Scientist: The surface our antibody Fv covers on its target, a PEP-utilising enzyme mobile domain-containing protein, runs from strands across loops to a helical patch, mixing charged and nonpolar side chains.

The target is: MQQIKGFAGSQGSVTDIARVLLDINEIGKFEAGNILVTVSTSPQWTPIMRLASAIVTDIGGSLSHAAIVSREFGIPAVVGTKKATKTIKDGQKITVDGSKGIVYLS

The starting antibody is: VH: EVQLVESGGGLVQPGGSLRLSCAASGFSISDYAIHWVRQAPGKGLEWVARIRPGSGTTRYADSVKGRFTISADTSKNTAYLQMNSLRAEDTAVYYCAKVGDSGAIPGLGVWGQGTLVTVSS VL: DIQMTQSPSSLSASVGDRVTITCRASQDLGGDDDNPVAWYQQKPGKAPKLLIYWASKLQSGVPSRFSGSGSGTDFTLTISSLQPEDFATYYCQQTGPFTITFGQGTKVEIK

Predicted starting complex, target first:
């Protein structure tokens, strides 16, 4: 089982479809319950984060927007993976373990 | 040209089974969640179940959990709702639905016309 | 699950009236304008039609007399000048990452 390690941003574990969004203009392919995979998040991403079942980012730590907002929303997050957007394919089924800071690829 | 068409409704006795189909055209069901929403005569809308065919993940309303199974056949671009142990309170028009185009999230912008299921002795 | 409670359950109004329908969530859906709330119109014998999404954004092809507002727990659908074709039942809906919940509906009758 291939995996990507980052920091534990927000506890919990979820399996679903990854949507790799490199630009906020790509939000049209995102649905409620998808896992958001992106470089980083900022306030303009907050509406899409409300629909995400989990968040994965390339950059950031425990005080990043992605980690803080994910904890506020009670959804799992793994941040600071460095390579998630380049390793995870759009539409791929993944498991986000926000408690361990690990993303499992299927 | 995006369409959803339900079929398979009919009259069934309590305790019986029925399978509904939701045939999609104009898009691939692998890219979206497909929902079932029902409406009992004279009543409001009730969300029933959802499948995300791309991941195989499903969710069910508590009222149908253990009795209904949602599935999909991506080669036929069709979702299904297998309904077992039917009860009178399952009598409803069953719609399938999905989110609309860009910007309509989180709304169900595409609906079929519905198929009637009547559960009666 | 989050429950959505609509008010009123029915109303009668004249053509040209301003009509407001409210929907209350059992839990705070967020404090900002972009709450995951949608509104639908349904006419007898027809599937629901999406009017509003993200609490306030108008779906393409929907007349501008329809508008949505609200945040947190309280949401409204407003019809600024009721037309004869607007008699219908209206539903609110919230979407989370896992579940969808509809309000019980509000029937709008034209006098």
């Amino acid at each position: 089982m291939q995996q990507i390690k980052g920091f534990a941003g927000s506890q919990g574990s979820v399996t679903d479809i990854a949507r790799v969004l490199l630009d906020i203009n790509e939000i049209g392919k995102f649905e409620a319950g998808n896992i958001l995979v992106t470089v980083s998040t900022s306030p303009q991403w907050t509406p899409i984060m409300r629909l995400a079942s989990a968040i994965v980012t390339d950059i950031g730590g425990s005080l990043s927007h992605a980690a803080i907002v994910s904890r506020e929303f009670g959804i799992p997050a793994v941040v600071g993976t460095k390579k998630a957007t380049k390793t995870i394919k759009d539409g791929q089924k993944i498991t986000v373990d926000g408690s361990k800071g690990i993303v499992y690829l299927s | 040209e995006v369409q959803l068409v339900e079929s398979g409704g009919g009259l069934v006795q309590p305790g019986g089974s029925l399978r509904l189909s939701c045939a999609a055209s104009g898009f691939s069901i692998s890219d979206y969640a497909i929902h079932w929403v029902r409406q009992a005569p004279g009543k409001g809308l009730e969300w029933v179940a959802r499948i995300r065919p791309g991941s195989g993940t499903t969710r069910y309303a508590d009222s149908v959990k253990g009795r209904f199974t949602i599935s999909a056949d991506t080669s036929k671009n069709t979702a299904y709702l297998q309904m077992n142990s039917l009860r009178a309170e399952d009598t409803a028009v069953y719609y399938c639905a999905k989110v609309g185009d860009s910007g309509a999230i989180p709304g169900l912008g595409v609906w079929g016309q519905g198929t009637l299921v009547t559960v009666s002795s | 699950d989050i429950q959505m409670t609509q008010s009123p359950s029915s109303l009668s109004a004249s053509v040209g009236d301003r009509v407001t329908i409210t929907c209350r969530a059992s839990q705070d859906l967020g404090g900002d304008d972009d709450n995951p709330v949608a509104w639908y119109q349904q006419k007898p014998g027809k599937a629901p039609k999406l009017l509003i999404y993200w609490a306030s954004k108008l779906q393409s092809g929907v007349p501008s007399r329809f508008s949505g507002s609200g945040s947190g727990t309280d949401f409204t659908l407003t019809i600024s000048s009721l037309q004869p074709e607007d008699f219908a039942t209206y539903y609110c809906q919230q979407t989370g990452p896992f579940t969808i919940t509809f309000g019980q509906g509000t029937k709008v009758e034209i006098k």

Colleague: Both the structures and the direction of every binding change come from computation, with no measurement to confirm them. Numbering is sequential along each chain, and residues without a heavy-chain or light-chain label belong to the target. Each step modifies the incumbent, the best design so far.

Scientist: What happens with heavy-chain p.Ala33Arg + light-chain p.Gly30Trp + light-chain p.Asp34Met? The alanine's backbone hydrogen-bonds to Glu31, the glycine grazes Arg50, and the aspartate rests against Pro47.

Colleague: Predicted affinity is much lower. No reliable binding arrangement emerges, so contacts cannot tell us which replacement is responsible.

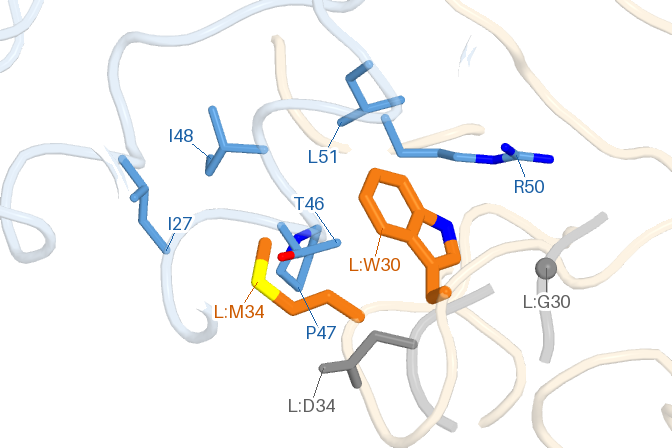
Light-chain p.Gly30Trp + p.Asp34Met near target Pro47, Arg50 and Leu51, with old side chains gray, new ones orange and target residues blue. These views use one predicted model apiece and draw its polar contacts as dashes; only those that persist from model to model count as bonds in the text.

Scientist: Heavy-chain Thr57 touches Asp16 and hydrogen-bonds to it. What about p.Thr57Lys?

Colleague: That alone is expected to reduce affinity sharply. The new contacts are uncertain, but a long lysine, despite its complementary charge, probably cannot reproduce threonine's short hydroxyl bond.

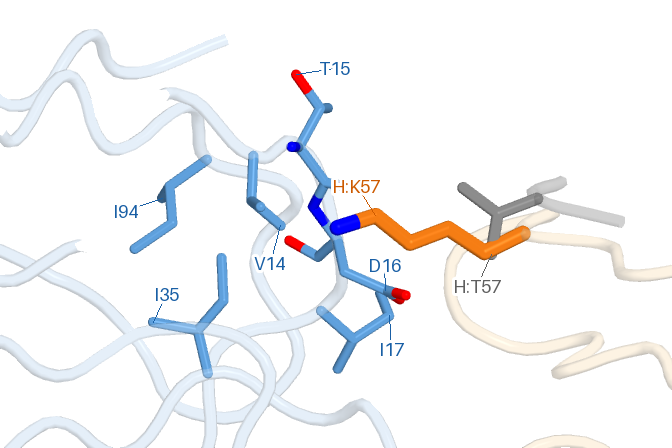
Heavy-chain p.Thr57Lys, overlaid on the incumbent's pose near target Asp16.

Scientist: Take heavy-chain p.Asp31Arg + heavy-chain p.Ser55Arg + light-chain p.Phe98Met. The aspartate skims Arg19 and Glu31. The serine hydrogen-bonds to Asp16, touches Ile17 and Lys93, and bonds to Lys93 through its backbone. The phenylalanine meets Ser53.

Colleague: Predicted affinity is far lower, and the complex is poorly defined. Arginine may be too large for the serine's niche, though that replacement is not isolated.

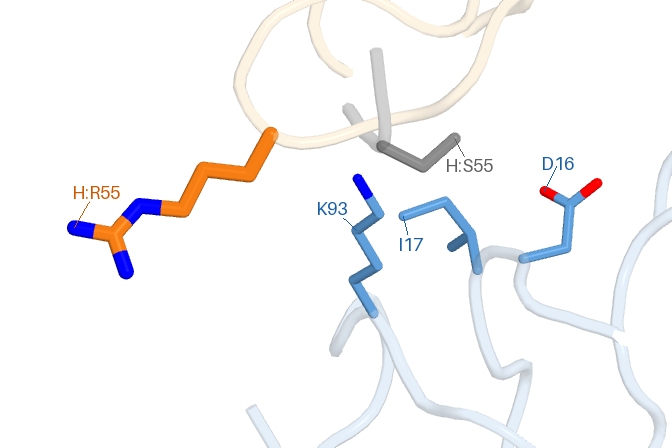
Heavy-chain p.Ser55Arg beside target Asp16, Ile17 and Lys93.

Scientist: And heavy-chain p.Arg52Tyr + heavy-chain p.Gly54Val + light-chain p.Trp54Ala? The arginine forms salt bridges with Asp16 and Glu31, touches Ile17 and bonds to Ala32's backbone. The glycine brushes Ile17, and the tryptophan covers Pro47 and Leu51.

Colleague: Together they are expected to reduce affinity greatly. There is no dependable structure, but removing both a bridging charge and a broad nonpolar ring is a plausible cause.

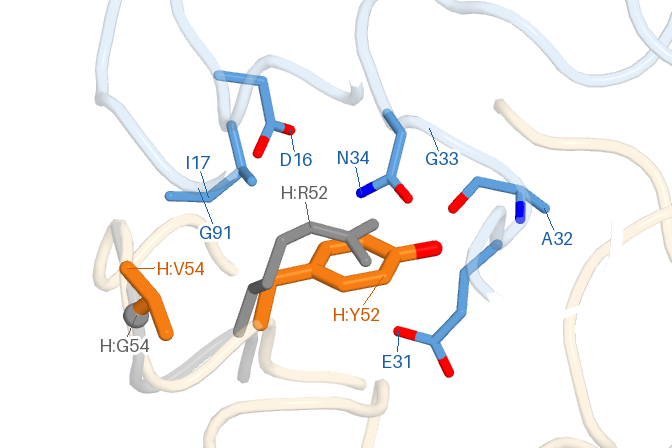
Heavy-chain p.Arg52Tyr + p.Gly54Val, overlaid on the incumbent's pose near target Asp16, Ile17 and Glu31.

Scientist: How about heavy-chain p.Ser55Tyr + p.Pro106Ala? The serine bonds to Asp16 and Lys93, while the proline just reaches Leu51.

Colleague: This pair has much lower predicted affinity, with no clear placement on the target. A bulky ring may crowd the space where serine bonds.

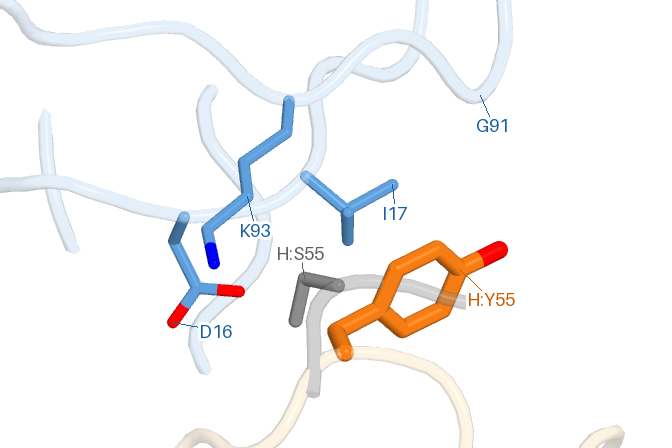
Heavy-chain p.Ser55Tyr among target Asp16, Ile17 and Lys93.

Scientist: Light-chain Leu29 hydrogen-bonds to Arg50 through its backbone. What does p.Leu29Tyr do?

Colleague: Predicted affinity is essentially unchanged. The bond persists, presumably because it needs no particular side chain, and tyrosine lies against Arg50. Heavy-chain Ile105 also gains contact with Glu31, and light-chain Thr95 with Leu51, without evident benefit. The starting design remains the incumbent.

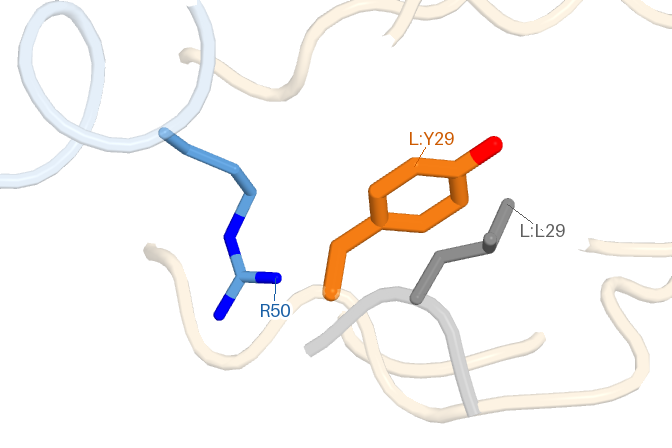
Light-chain p.Leu29Tyr beside target Arg50.

Scientist: Consider heavy-chain p.Ala33Leu + light-chain p.Asn35Asp. The alanine's backbone bonds to Glu31, and the asparagine has no stable target contact.

Colleague: They are expected to reduce affinity substantially. The geometry is unresolved, though leucine, like arginine earlier, may be too large to let that backbone approach Glu31.

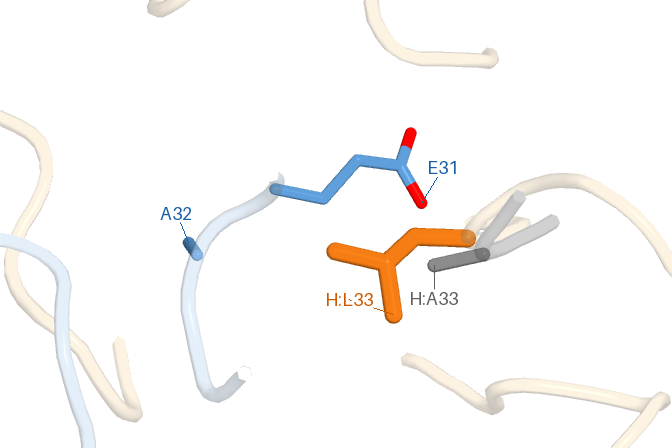
Heavy-chain p.Ala33Leu near target Glu31 and Ala32.

Scientist: What of heavy-chain p.Val99Asp + light-chain p.Asp34Glu? The valine sits against Glu31, the aspartate against Pro47.

Colleague: Predicted affinity is far lower, without a trustworthy pose. Placing a carboxylate beside Glu31 could cause repulsion, although either replacement might contribute.

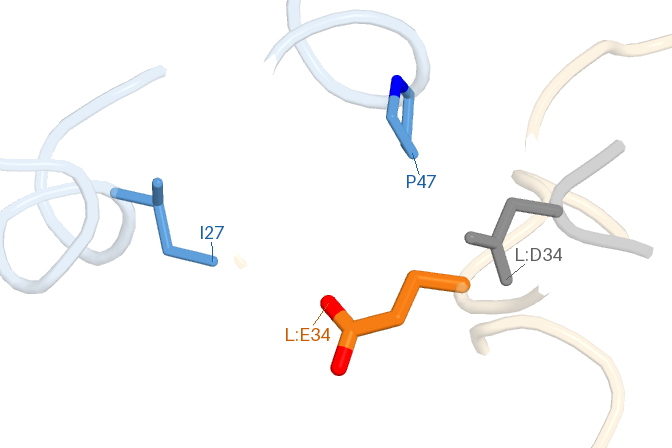
Light-chain p.Asp34Glu near target Ile27 and Pro47.

Scientist: And light-chain p.Phe98Val by itself, replacing the ring that meets Ser53?

Colleague: It is expected to reduce affinity severely. Valine's contacts cannot be assigned, but it probably lacks the reach and flat surface that this site favors.

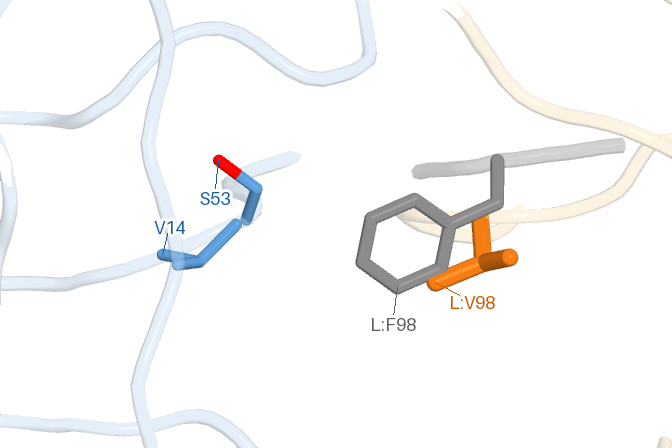
Light-chain p.Phe98Val near target Val14 and Ser53.

Scientist: How does heavy-chain p.Gly54Gln + light-chain p.Asn35Asp fare? The glycine hardly touches Ile17, and the asparagine has no steady target partner.

Colleague: Predicted affinity is higher, and both replacements enter the incumbent. Glutamine lies against Ile17 and hydrogen-bonds to Gly91's backbone, while the aspartate makes no lasting contact. The long amide side chain could explain the gain, but the pair does not separate their effects.

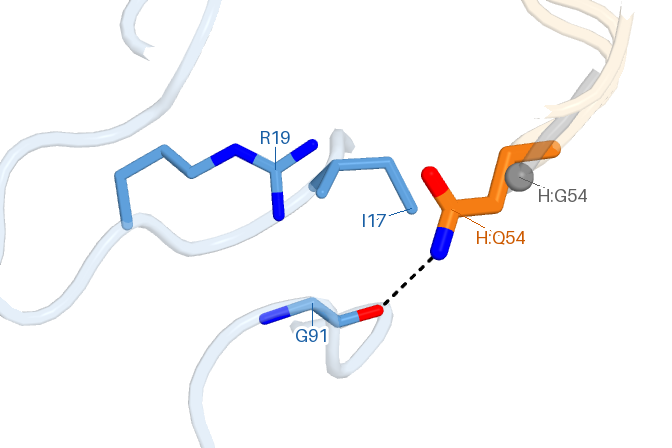
Heavy-chain p.Gly54Gln with target Ile17, Arg19 and Gly91.

Scientist: From there, what about heavy-chain p.Gln54Thr + light-chain p.Pro97Ser? The glutamine engages Ile17 and Gly91, and the proline rests on Ala52 and Ser53.

Colleague: Predicted affinity is much lower, and the binding mode is unclear. Threonine may fit poorly, or losing proline's rigidity may loosen its loop.

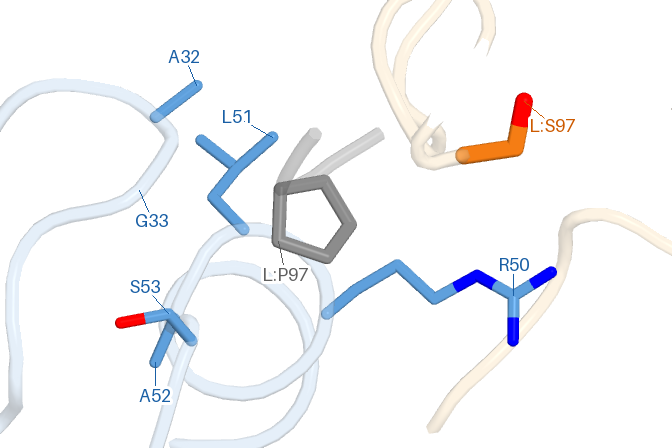
Light-chain p.Pro97Ser, overlaid on the incumbent's pose near target Ala52 and Ser53.

Scientist: Next is heavy-chain p.Arg50Pro + light-chain p.Phe98Pro. The arginine forms a salt bridge with Asp16, and the phenylalanine contacts Ser53.

Colleague: This step is expected to reduce affinity greatly, and no convincing complex appears. The prolines remove a charge and an aromatic ring, and may also distort the backbone.

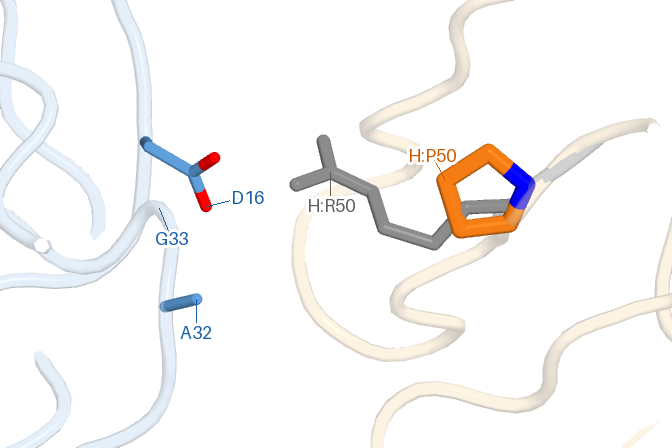
Heavy-chain p.Arg50Pro, overlaid on the incumbent's pose near target Asp16, Ala32 and Gly33.

Scientist: And heavy-chain p.Thr57His + light-chain p.Leu29Val + light-chain p.Phe98Ser? The threonine bonds to Asp16, the leucine's backbone bonds to target Arg50, and the phenylalanine touches Ser53.

Colleague: Their predicted affinity is far lower. Contacts are indeterminate, but both the threonine and the phenylalanine are sensitive to single replacements, making their loss the likely cause.

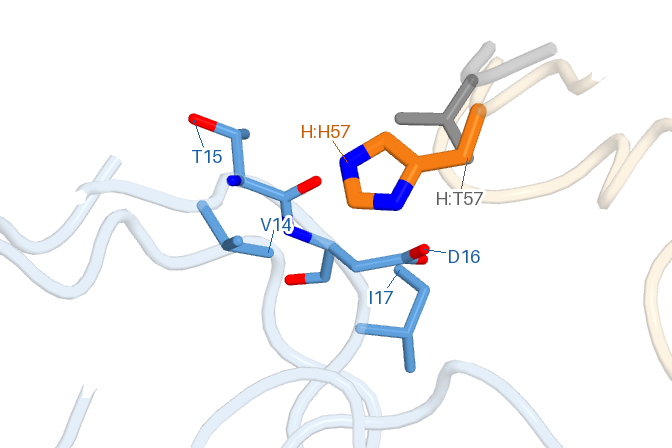
Heavy-chain p.Thr57His, overlaid on the incumbent's pose near target Thr15 and Asp16.

Scientist: Heavy-chain Gly103 only brushes Gly28 and Phe30. What does p.Gly103Lys do?

Colleague: It is expected to enhance affinity and joins the incumbent. Lysine lies along Lys29 and Glu31, and light-chain Pro36 gains contact with Leu51. The added packing apparently outweighs the nearby positive charge of Arg19 and a lost backbone hydrogen bond between heavy-chain Ala104 and Phe30.

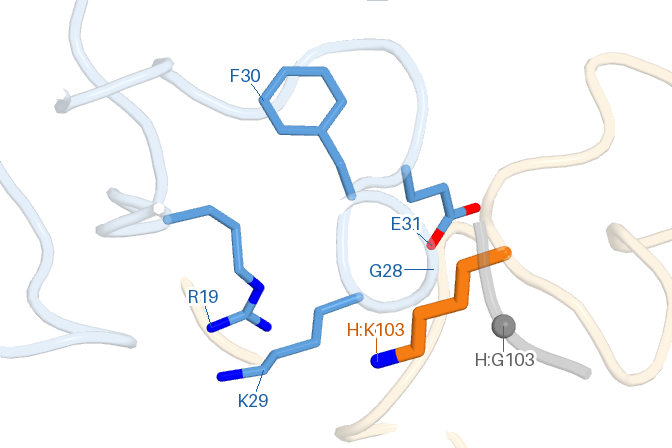
Heavy-chain p.Gly103Lys near target Arg19, Lys29 and Glu31.

Scientist: Consider heavy-chain p.Ser55Ile + p.Lys103Asn + p.Pro106Leu. The serine bonds to Asp16 and Lys93, the lysine contacts Lys29 and Glu31, and the proline now sits against Leu51.

Colleague: Predicted affinity is much lower. Isoleucine touches Asp16, Ile17 and Lys93 without serine's hydrogen bonds, asparagine has no steady contact, and leucine still meets Leu51. Heavy-chain Thr57 also loses Asp16. New packing by heavy-chain Arg52 on Asp16, and heavy-chain Ile105 on Ile27 and Phe30, seemingly cannot compensate.

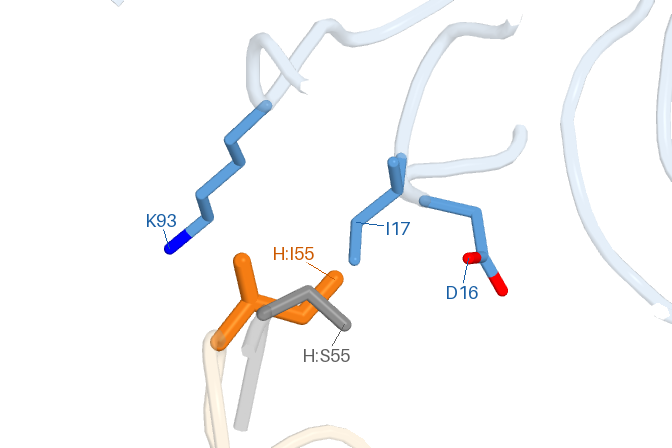
Heavy-chain p.Ser55Ile beside target Asp16, Ile17 and Lys93.

Scientist: What about heavy-chain p.Arg52Lys + p.Thr57Val? The arginine bridges Asp16 and Glu31, and the threonine bonds to Asp16.

Colleague: These are expected to reduce affinity. Lysine keeps the Asp16 salt bridge and bonds to the backbones of Ala32 and Gly33, but misses Glu31. Valine merely touches Asp16, which also loses its bonds to heavy-chain Arg50 and heavy-chain Ser55. Similar charge and shape appear insufficient to preserve this network.

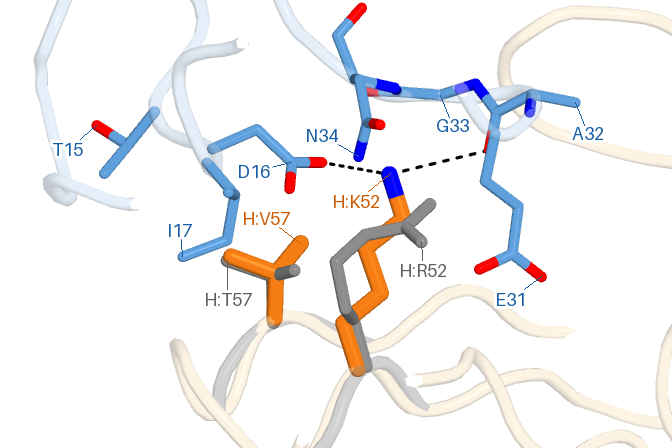
Heavy-chain p.Arg52Lys + p.Thr57Val around target Asp16, Glu31, Ala32 and Gly33.

Scientist: And heavy-chain p.Gln54Gly + p.Ser102Asn? The glutamine engages Ile17 and Gly91, while the serine has no consistent target contact.

Colleague: Predicted affinity stays about level, so the incumbent stands. Glycine loses the Gly91 bond and only grazes Ile17, and asparagine skims Gly28. Heavy-chain Ser55 gains packing against Asp16 and heavy-chain Val99 against Glu31, while light-chain Pro97 loses Ser53. Either these shifts compensate, or glutamine matters less than its contacts suggest.

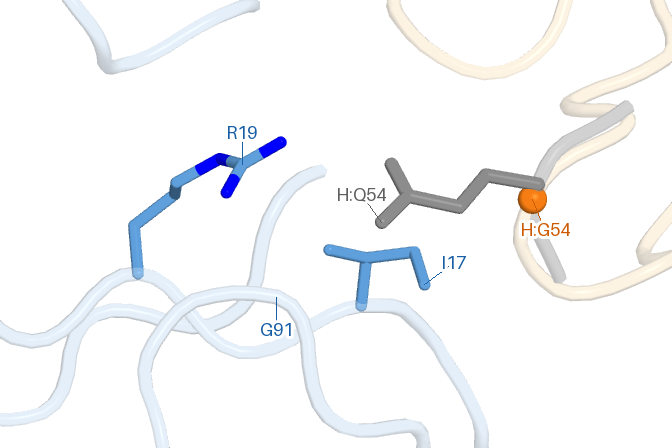
Heavy-chain p.Gln54Gly near target Ile17 and Gly91.

Scientist: How about heavy-chain p.Asp101Glu + light-chain p.Asp35Ser + light-chain p.Thr99Ser? The light-chain aspartate grazes target Arg50, and the others make no steady contact.

Colleague: Predicted affinity is higher, and all three are kept. None of the new residues steadily touches the target. Heavy-chain Val99 gains contact with Glu31, and light-chain Gly30 loses a backbone bond to target Arg50, but the contacts do not explain the improvement.

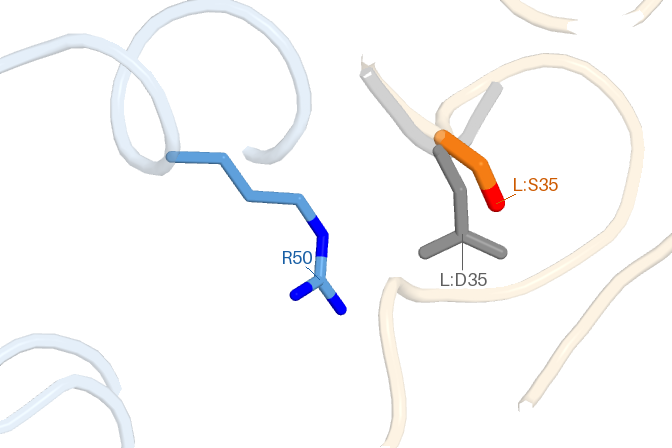
Light-chain p.Asp35Ser near target Arg50.

Scientist: Which design is best overall?

Colleague: This incumbent, whose predicted affinity is much higher than the starting design's. Relative to the start, it carries heavy-chain p.Gly54Gln + p.Asp101Glu + p.Gly103Lys and light-chain p.Asn35Ser + p.Thr99Ser.

Its sequence is: VH: EVQLVESGGGLVQPGGSLRLSCAASGFSISDYAIHWVRQAPGKGLEWVARIRPQSGTTRYADSVKGRFTISADTSKNTAYLQMNSLRAEDTAVYYCAKVGESKAIPGLGVWGQGTLVTVSS VL: DIQMTQSPSSLSASVGDRVTITCRASQDLGGDDDSPVAWYQQKPGKAPKLLIYWASKLQSGVPSRFSGSGSGTDFTLTISSLQPEDFATYYCQQTGPFSITFGQGTKVEIK

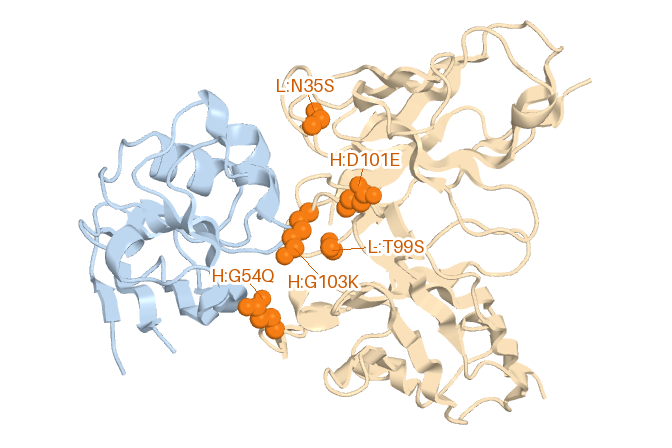
The whole final complex, with the target pale blue, the binder pale orange and side chains that differ from the start as orange spheres.

Scientist: What does this target want from a binder?

Colleague: The predictions favor a polar network around Asp16, with arginines at heavy-chain positions 50 and 52, the latter also reaching Glu31, and small hydroxyl side chains at heavy-chain 55 and 57. Beside Glu31, they favor keeping heavy-chain Ala33 small and heavy-chain Val99 nonpolar, though that evidence comes from combined replacements. Lysine at heavy-chain 103 is the one individually supported gain, while glutamine at heavy-chain 54 fits but may be dispensable.

Across the rest of the site, they favor rings: light-chain Phe98 against Val14, Ser53 and Ile75 and, less certainly, light-chain Trp54 over Pro47 and Leu51 and light-chain Pro97 on Ala52 and Ser53. They argue against shrinking those rings, crowding or removing the hydroxyls around Asp16, or assuming that an opposite charge or an extra contact is enough to raise predicted affinity.